Scientist: The target is a putative pterin-4-alpha-carbinolamine dehydratase: MSIEPLTDEERADALDALPDWDYDDGRDAISRSFTFPDFSAAFAFMTRVALYAEKHDHHPEWSNVWNRVDILLTTHDAGGLSHRDVAMAEAIEALAE

The starting binder is an antibody Fv: VH: QVELVQSGAEVKKPGESLKISCKGSGYNFIFAAIGWVRQAPGKGLEWMGIIYFFKGYRRYSPSFQGQVTISADKSISTAYLQWSSLKASDTAMYYCARRLVVTKNSDKAYWGQGTLVTVSS VL: DIALTQPASVSGSPGQSITISCTGTSSDVGGYKSVSWYQQHPGKAPKLMIYEDSKRPSGVSNRFSGSKSGNTASLTISGLQAEDEADYYCSSYAKSTRQIVFGGGTKLTVL

Here is the predicted structure of the unmutated complex.
Amino acid sequence: MSIEPLTDEERADALDALPDWDYDDGRDAISRSFTFPDFSAAFAFMTRVALYAEKHDHHPEWSNVWNRVDILLTTHDAGGLSHRDVAMAEAIEALAE
Amino acid sequence: QVELVQSGAEVKKPGESLKISCKGSGYNFIFAAIGWVRQAPGKGLEWMGIIYFFKGYRRYSPSFQGQVTISADKSISTAYLQWSSLKASDTAMYYCARRLVVTKNSDKAYWGQGTLVTVSS
Amino acid sequence: DIALTQPASVSGSPGQSITISCTGTSSDVGGYKSVSWYQQHPGKAPKLMIYEDSKRPSGVSNRFSGSKSGNTASLTISGLQAEDEADYYCSSYAKSTRQIVFGGGTKLTVL
Repeated sequence: MSIEPLTDEERADALDALPDWDYDDGRDAISRSFTFPDFSAAFAFMTRVALYAEKHDHHPEWSNVWNRVDILLTTHDAGGLSHRDVAMAEAIEALAE
Repeated sequence: QVELVQSGAEVKKPGESLKISCKGSGYNFIFAAIGWVRQAPGKGLEWMGIIYFFKGYRRYSPSFQGQVTISADKSISTAYLQWSSLKASDTAMYYCARRLVVTKNSDKAYWGQGTLVTVSS
Repeated sequence: DIALTQPASVSGSPGQSITISCTGTSSDVGGYKSVSWYQQHPGKAPKLMIYEDSKRPSGVSNRFSGSKSGNTASLTISGLQAEDEADYYCSSYAKSTRQIVFGGGTKLTVL
């Protein structure tokens, strides 16, 4: 099933709801860095995000250095940011609390 | 071509219930957040609360918590403002608005035309 | 307890410049790019004139400018015209409480 990228109006609404995420116009993607007390906490967070990704068949571009996790969300099949990315960003925020 | 169209003016008596609407059109409102703003006759603008269509999350101004219900039907891009028992002091113009907090990615904000609610004996 | 204070009225002559102030606290005005200004003519919905403290939406005249210093935001209207006669509201987003608040409004009279 093909997924469409967000229209300009949909994207404006989505970004309003995600003020802590940065928008990368060149990739049509959103990104955010998360910092934790130590590697154990960062890895636990990544594990929970991975379970979400597996369940929803939607996977982030991400990296981890020590206690920092950098996450970028976009939808390759859509060629840009889609509703799947917005949903995942909201889930990730809940997991990071 | 994005529009917010509100339901028509209402004349009601104290104690009656009322539900007014704000229908969006011109794009897919899947992630929209619609706020409600009250303006009593001759008075300023008061933020009442907001609803996010995607998850149905709602937030009320402390002044209006428990006084009104904000809801939405995202399948028809419509937000609602509802009273279970109107008071004469509810007489006001009610606006719905999209993007009351405008971010760096767009410079557009949208307001409905307003719904005048008159509550009198 | 968020309150934005505006003067009740201001007046100016055609061609003059006027400034409307909006004073709050560091948690609502001073700390974030969150101040907006709205123009409201009688019987009409408000129109966004300034967002993010100082940015002008497309289609808004460059006679309108916004600024912020400390906990006070200002809307300046240069080259005052009769059609500028309206009510003006500042608003802010208080991130700590996630509330939107409006100032009490300022009636601009063009004499």

Where do they meet?

Colleague: On a largely acidic surface: the helix carrying E9, D13 and D16, the loop at P19 and D20, and another helix from H83 to A94. Binder residues are marked VH or VL and numbered sequentially along each chain; unmarked ones are the target's. Every structure and effect comes from a prediction model's assessment of the interface, with nothing measured in a lab.

Scientist: With the start as the reference, what does VH Y27H in CDR-H1 do?

Colleague: Predicted affinity is about unchanged. Histidine still rests against E9 but gives up the tyrosine's packing and hydrogen bond with D13, and VH R98 loses its salt bridge to E9. Those contacts appear dispensable, and the reference stays.

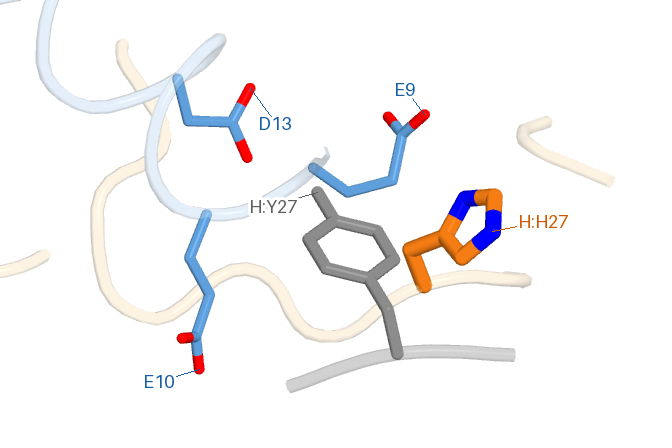
VH Y27H beside E9, E10 and D13, with the old side chain gray, the new one orange and target residues blue. Dashes in these pictures mark polar contacts in a single prediction; the discussion ignores those that don't recur across predictions.

Scientist: And VH R99Y in CDR-H3?

Colleague: Predicted affinity falls sharply. The arginine lies against A12 and D16 and pairs with the charge of D16, which neutral tyrosine cannot do. The variant has no reliable predicted placement, so blaming the lost charge is an inference.

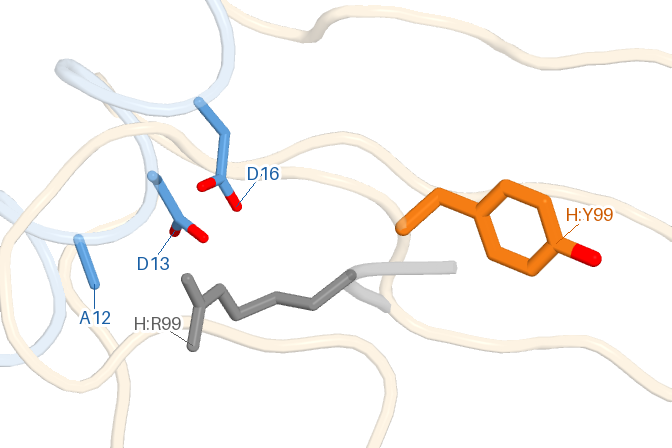
VH R99Y laid onto the earlier design's pose, with A12, D13 and D16.

Scientist: What about VH F54D in CDR-H2?

Colleague: It scores about level with the reference and is not kept. Phenylalanine's contact with A87 gives way to a negative charge near E90, and VH Y27 lets go of D13. That looks unfavorable, so the contacts don't explain the tolerance.

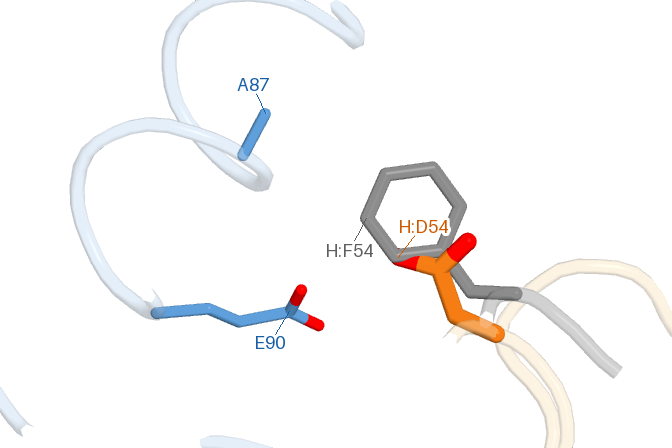
VH F54D with A87 and E90.

Scientist: How does VH N105F in CDR-H3 fare?

Colleague: Predicted affinity rises greatly, and this becomes the reference. Asparagine touches only L15, whereas phenylalanine spreads across D8, R11, A12, L15 and Y23, probably burying much more nonpolar surface. Elsewhere, VH Y57 gains a hydrogen bond to E97, VL K95 a salt bridge to D22 and VL R98 contact with D20, while VH F31 leaves L6, D13 and A14.

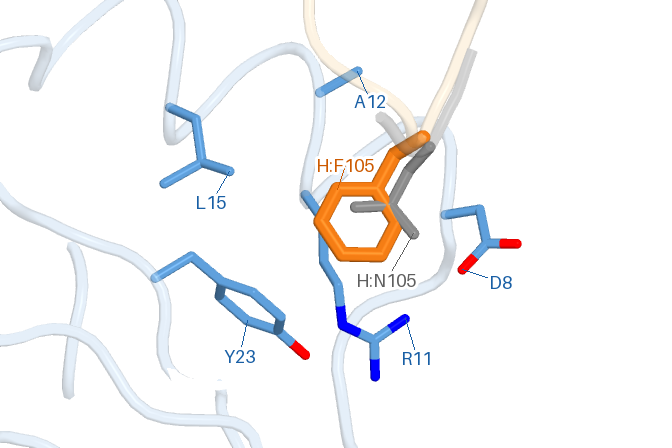
VH N105F with D8, R11, A12, L15 and Y23, the old binder laid onto the new pose.

Scientist: On that background, what does VH F54Y do?

Colleague: The predicted effect is neutral, so phenylalanine stays. Either ring sits against A87, and the added hydroxyl finds no partner. VH Y57 trades its hydrogen bond to E97 for contact with E90.

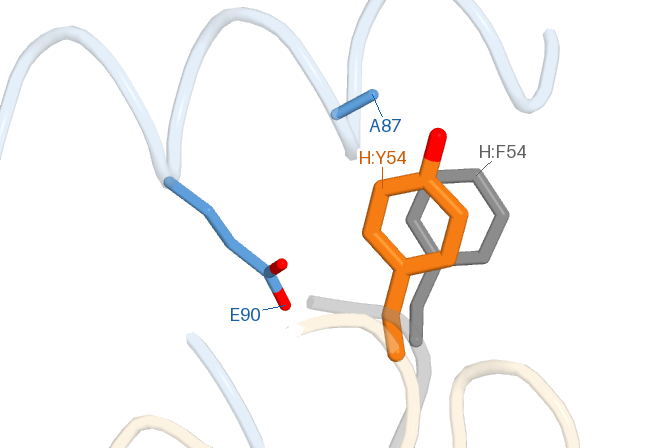
VH F54Y with A87 and E90.

Scientist: And VL Y93L, in CDR-L3?

Colleague: It scores far below the reference. Tyrosine covers P19 and D20 and hydrogen-bonds to D20, while leucine reaches only P19. New packing elsewhere, including VH I50 against D16, apparently cannot replace that hold on the loop.

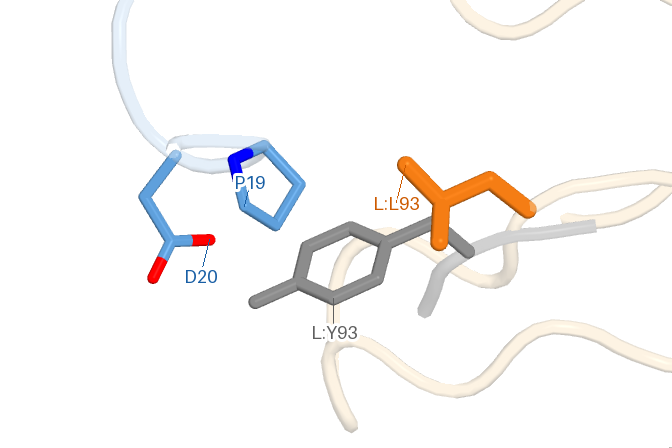
VL Y93L with P19 and D20.

Scientist: What happens with VH R99K?

Colleague: The predicted effect is strongly negative. In this reference, arginine forms salt bridges with E9 and D13 and hydrogen-bonds to the E9 backbone. Lysine keeps the E9 bridge but loses the D13 bridge, that hydrogen bond and packing against D16. Charge alone seems insufficient: arginine's broad guanidinium group can engage several partners at once.

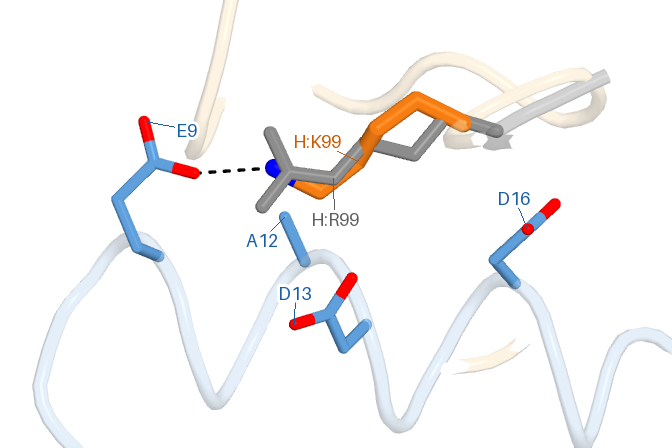
VH R99K with E9, A12, D13 and D16.

Scientist: And VH R99Y on this reference?

Colleague: Predicted affinity falls steeply, and the binder cannot be placed with confidence. Presumably a rigid, uncharged ring cannot reproduce arginine's network with E9 and D13.

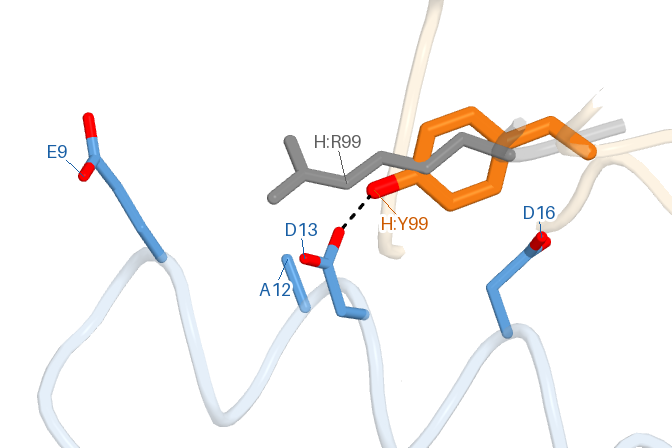
VH R99Y with E9, A12, D13 and D16.

Scientist: What about VH Y52L in CDR-H2?

Colleague: The predicted effect is positive, making this the reference. Tyrosine touches A17; leucine touches both A17 and E90. VH F31 also gains contact with A87, and VH Y57 with E90 and A94. The smaller side chain may let these loops settle against the helix carrying E90.

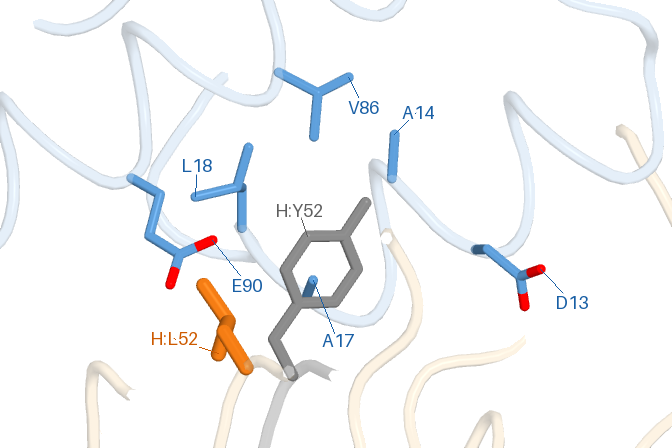
VH Y52L with D13, A14, A17, L18, V86 and E90.

Scientist: And next door, VH F53H?

Colleague: It scores above the reference and replaces it. Phenylalanine has no consistent target contact and histidine only grazes E90, so the benefit may be indirect. The VH F54 backbone gains a hydrogen bond to E90 and VH A32 meets D13, although VH Y27 loses its hydrogen bond to D13.

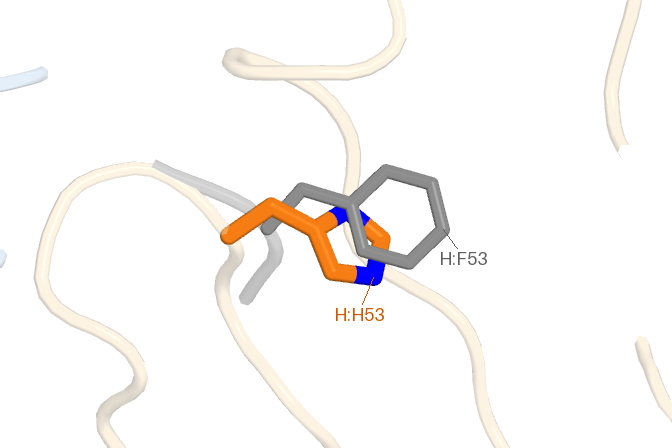
VH F53H, with no target residue close enough to be drawn.

Scientist: How does VH L52H compare?

Colleague: Predicted affinity falls. Histidine touches A17 and E90 as leucine does, but VH F31 loses V86 and A87, and the VH F54 backbone bond to E90 goes. A flat, polar ring may seat the neighboring residues less well.

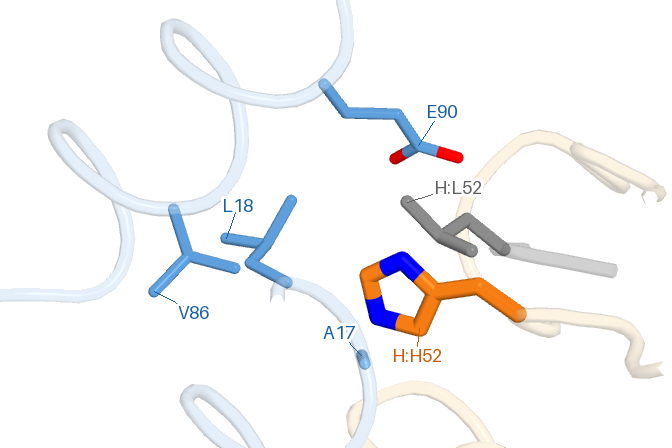
VH L52H with A17, L18, V86 and E90.

Scientist: What does VL Y93N do?

Colleague: Its predicted effect is large and negative. Asparagine keeps P19 but loses the packing and hydrogen bond with D20, and VL K95 also stops packing there. Although asparagine can donate hydrogen bonds, it is probably too short to make this one.

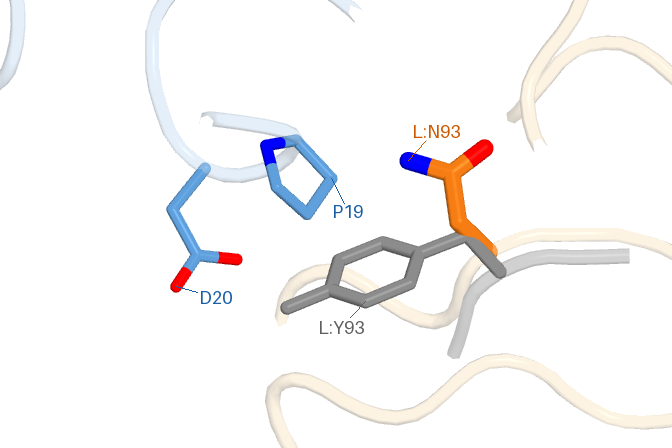
VL Y93N with P19 and D20.

Scientist: And VH L52D?

Colleague: That variant scores below the reference. Aspartate gives up leucine's contact with A17 and sets a negative charge against E90, where repulsion is likely. As with histidine, VH F31 loses packing and VH F54 its backbone bond, suggesting this spot suits an aliphatic side chain.

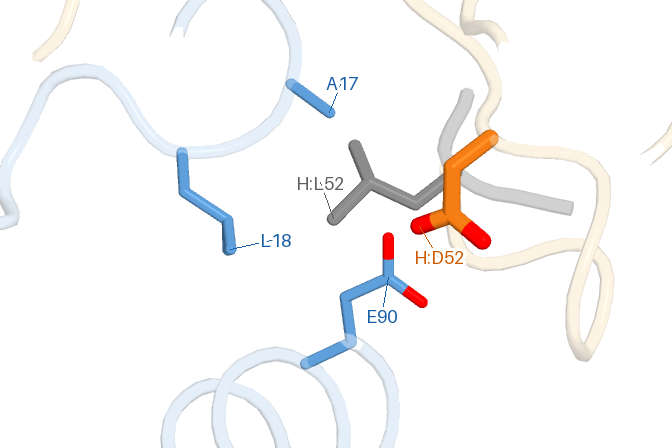
VH L52D with A17, L18 and E90.

Scientist: What about VL Y93R?

Colleague: Predicted affinity falls a long way. Arginine keeps P19 and forms a salt bridge with D16, but abandons D20. VH R59 picks up a bridge to D20, yet VH L100 and VH V101 lose their backbone hydrogen bonds to D16. Even on an acidic surface, new salt bridges may not repay the contacts they displace.

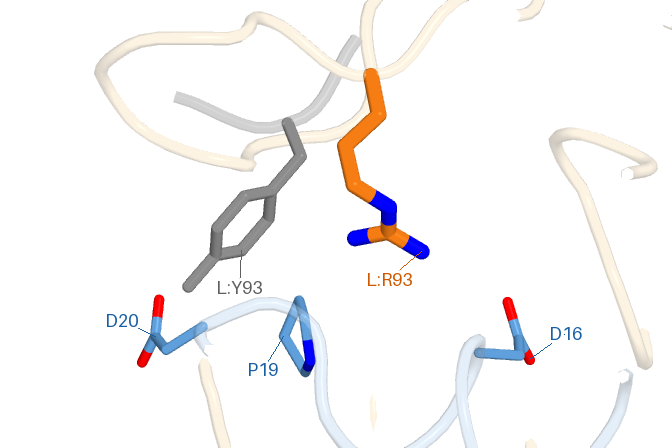
VL Y93R with D16, P19 and D20.

Scientist: How does VH R99Y fare with the CDR-H2 mutations in place?

Colleague: It again scores far below the reference. No trustworthy pose emerges, so losing arginine's bridges to E9 and D13 remains only a likely explanation.

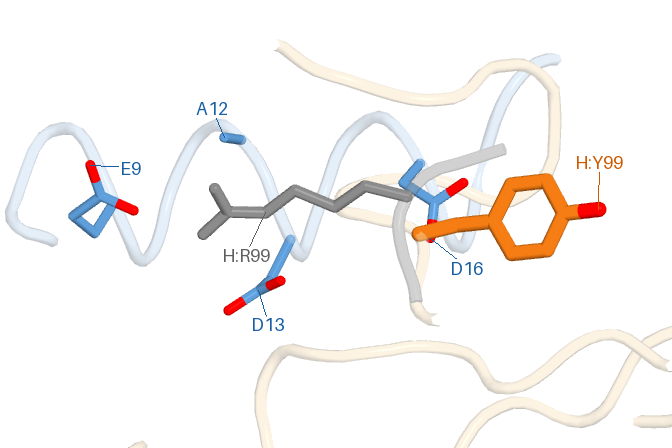
VH R99Y laid onto the earlier design's pose, with E9, A12, D13 and D16.

Scientist: And VH R99N?

Colleague: The predicted effect is heavily negative. Of arginine's contacts, only the hydrogen bond from its backbone to D16 survives. Short, neutral asparagine seems unable to span the acidic residues, and a new bridge from VH R98 to E9 does not compensate.

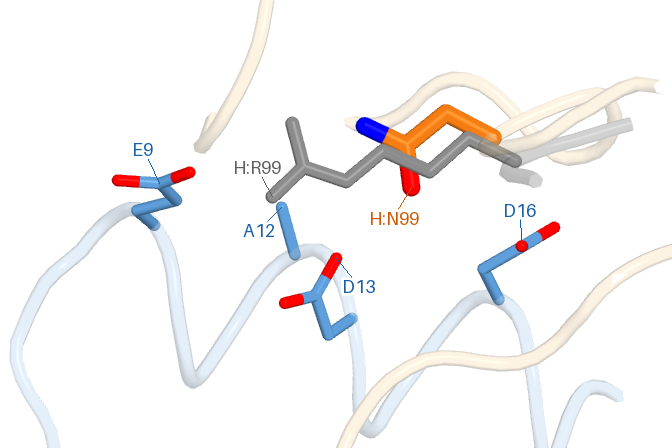
VH R99N with E9, A12, D13 and D16.

Scientist: What does VH F31W do in CDR-H1?

Colleague: Predicted affinity holds roughly steady, and the reference stays. Tryptophan covers H83, V86 and A87 just as phenylalanine does, so the extra bulk fits but reaches nothing new.

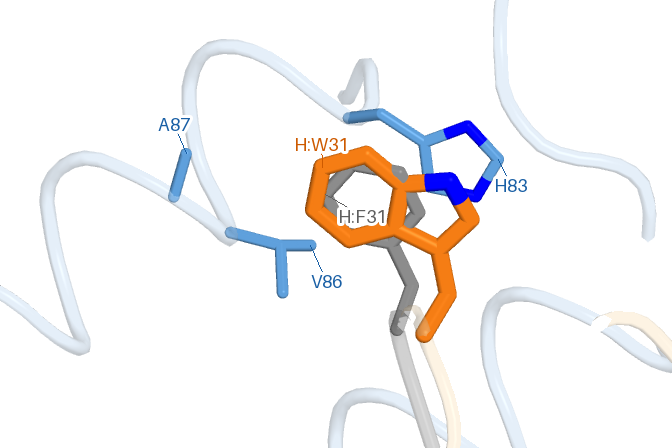
VH F31W with H83, V86 and A87.

Scientist: And VH F31Q?

Colleague: Predicted affinity falls. Glutamine touches and hydrogen-bonds to H83 but leaves V86 and A87, and the backbones of VH F54, VH G56 and VH Y57 lose their bonds to E90. An aromatic ring on this nonpolar patch may also help hold CDR-H2 in place.

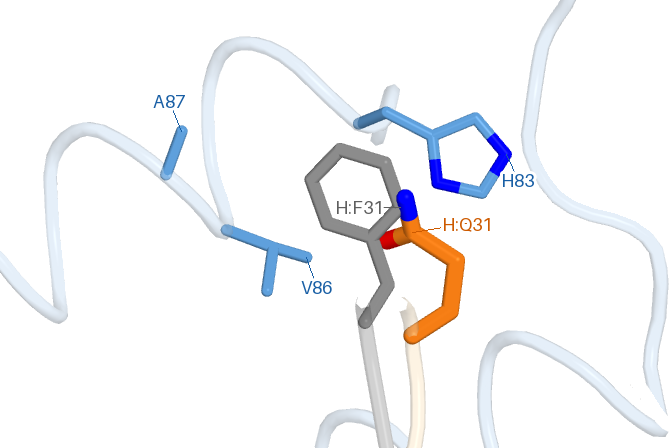
VH F31Q with H83, V86 and A87.

Scientist: Which design is best overall?

Colleague: VH Y52L/F53H/N105F, which scores far above the start and has a confidently predicted interface: VH: QVELVQSGAEVKKPGESLKISCKGSGYNFIFAAIGWVRQAPGKGLEWMGIILHFKGYRRYSPSFQGQVTISADKSISTAYLQWSSLKASDTAMYYCARRLVVTKFSDKAYWGQGTLVTVSS VL: DIALTQPASVSGSPGQSITISCTGTSSDVGGYKSVSWYQQHPGKAPKLMIYEDSKRPSGVSNRFSGSKSGNTASLTISGLQAEDEADYYCSSYAKSTRQIVFGGGTKLTVL

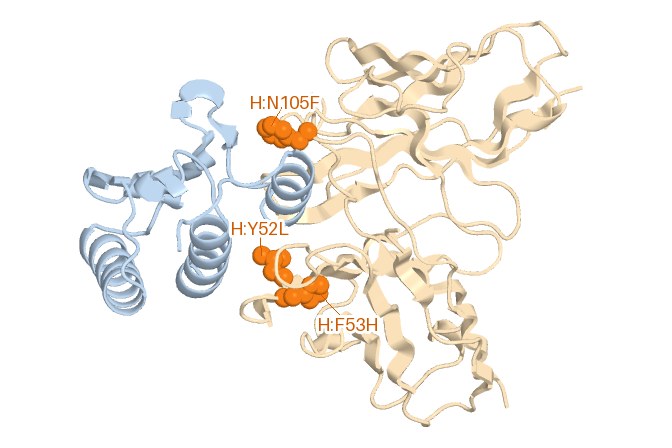
The whole final complex, target pale blue and binder pale orange, with side chains that differ from the start as orange spheres.

Scientist: So what does this target want from a binder?

Colleague: The predictions favor arginine at VH 99 against E9, D13 and D16, tyrosine at VL 93 on P19 and D20, and phenylalanine at VH 105 over the patch around L15 and Y23. Along the other helix, they favor an aromatic ring at VH 31, leucine at VH 52 and histidine over phenylalanine at VH 53, with the CDR-H2 backbone hydrogen-bonding to E90. VH 27 and VH 54 tolerate the mutations tried.

They argue against replacing VH R99, even with lysine, against giving up the hold of VL Y93 on D20, and against polar side chains such as glutamine at VH 31 or histidine and aspartate at VH 52. Acidic as the site is, positive charge appears to help only where its shape and reach fit.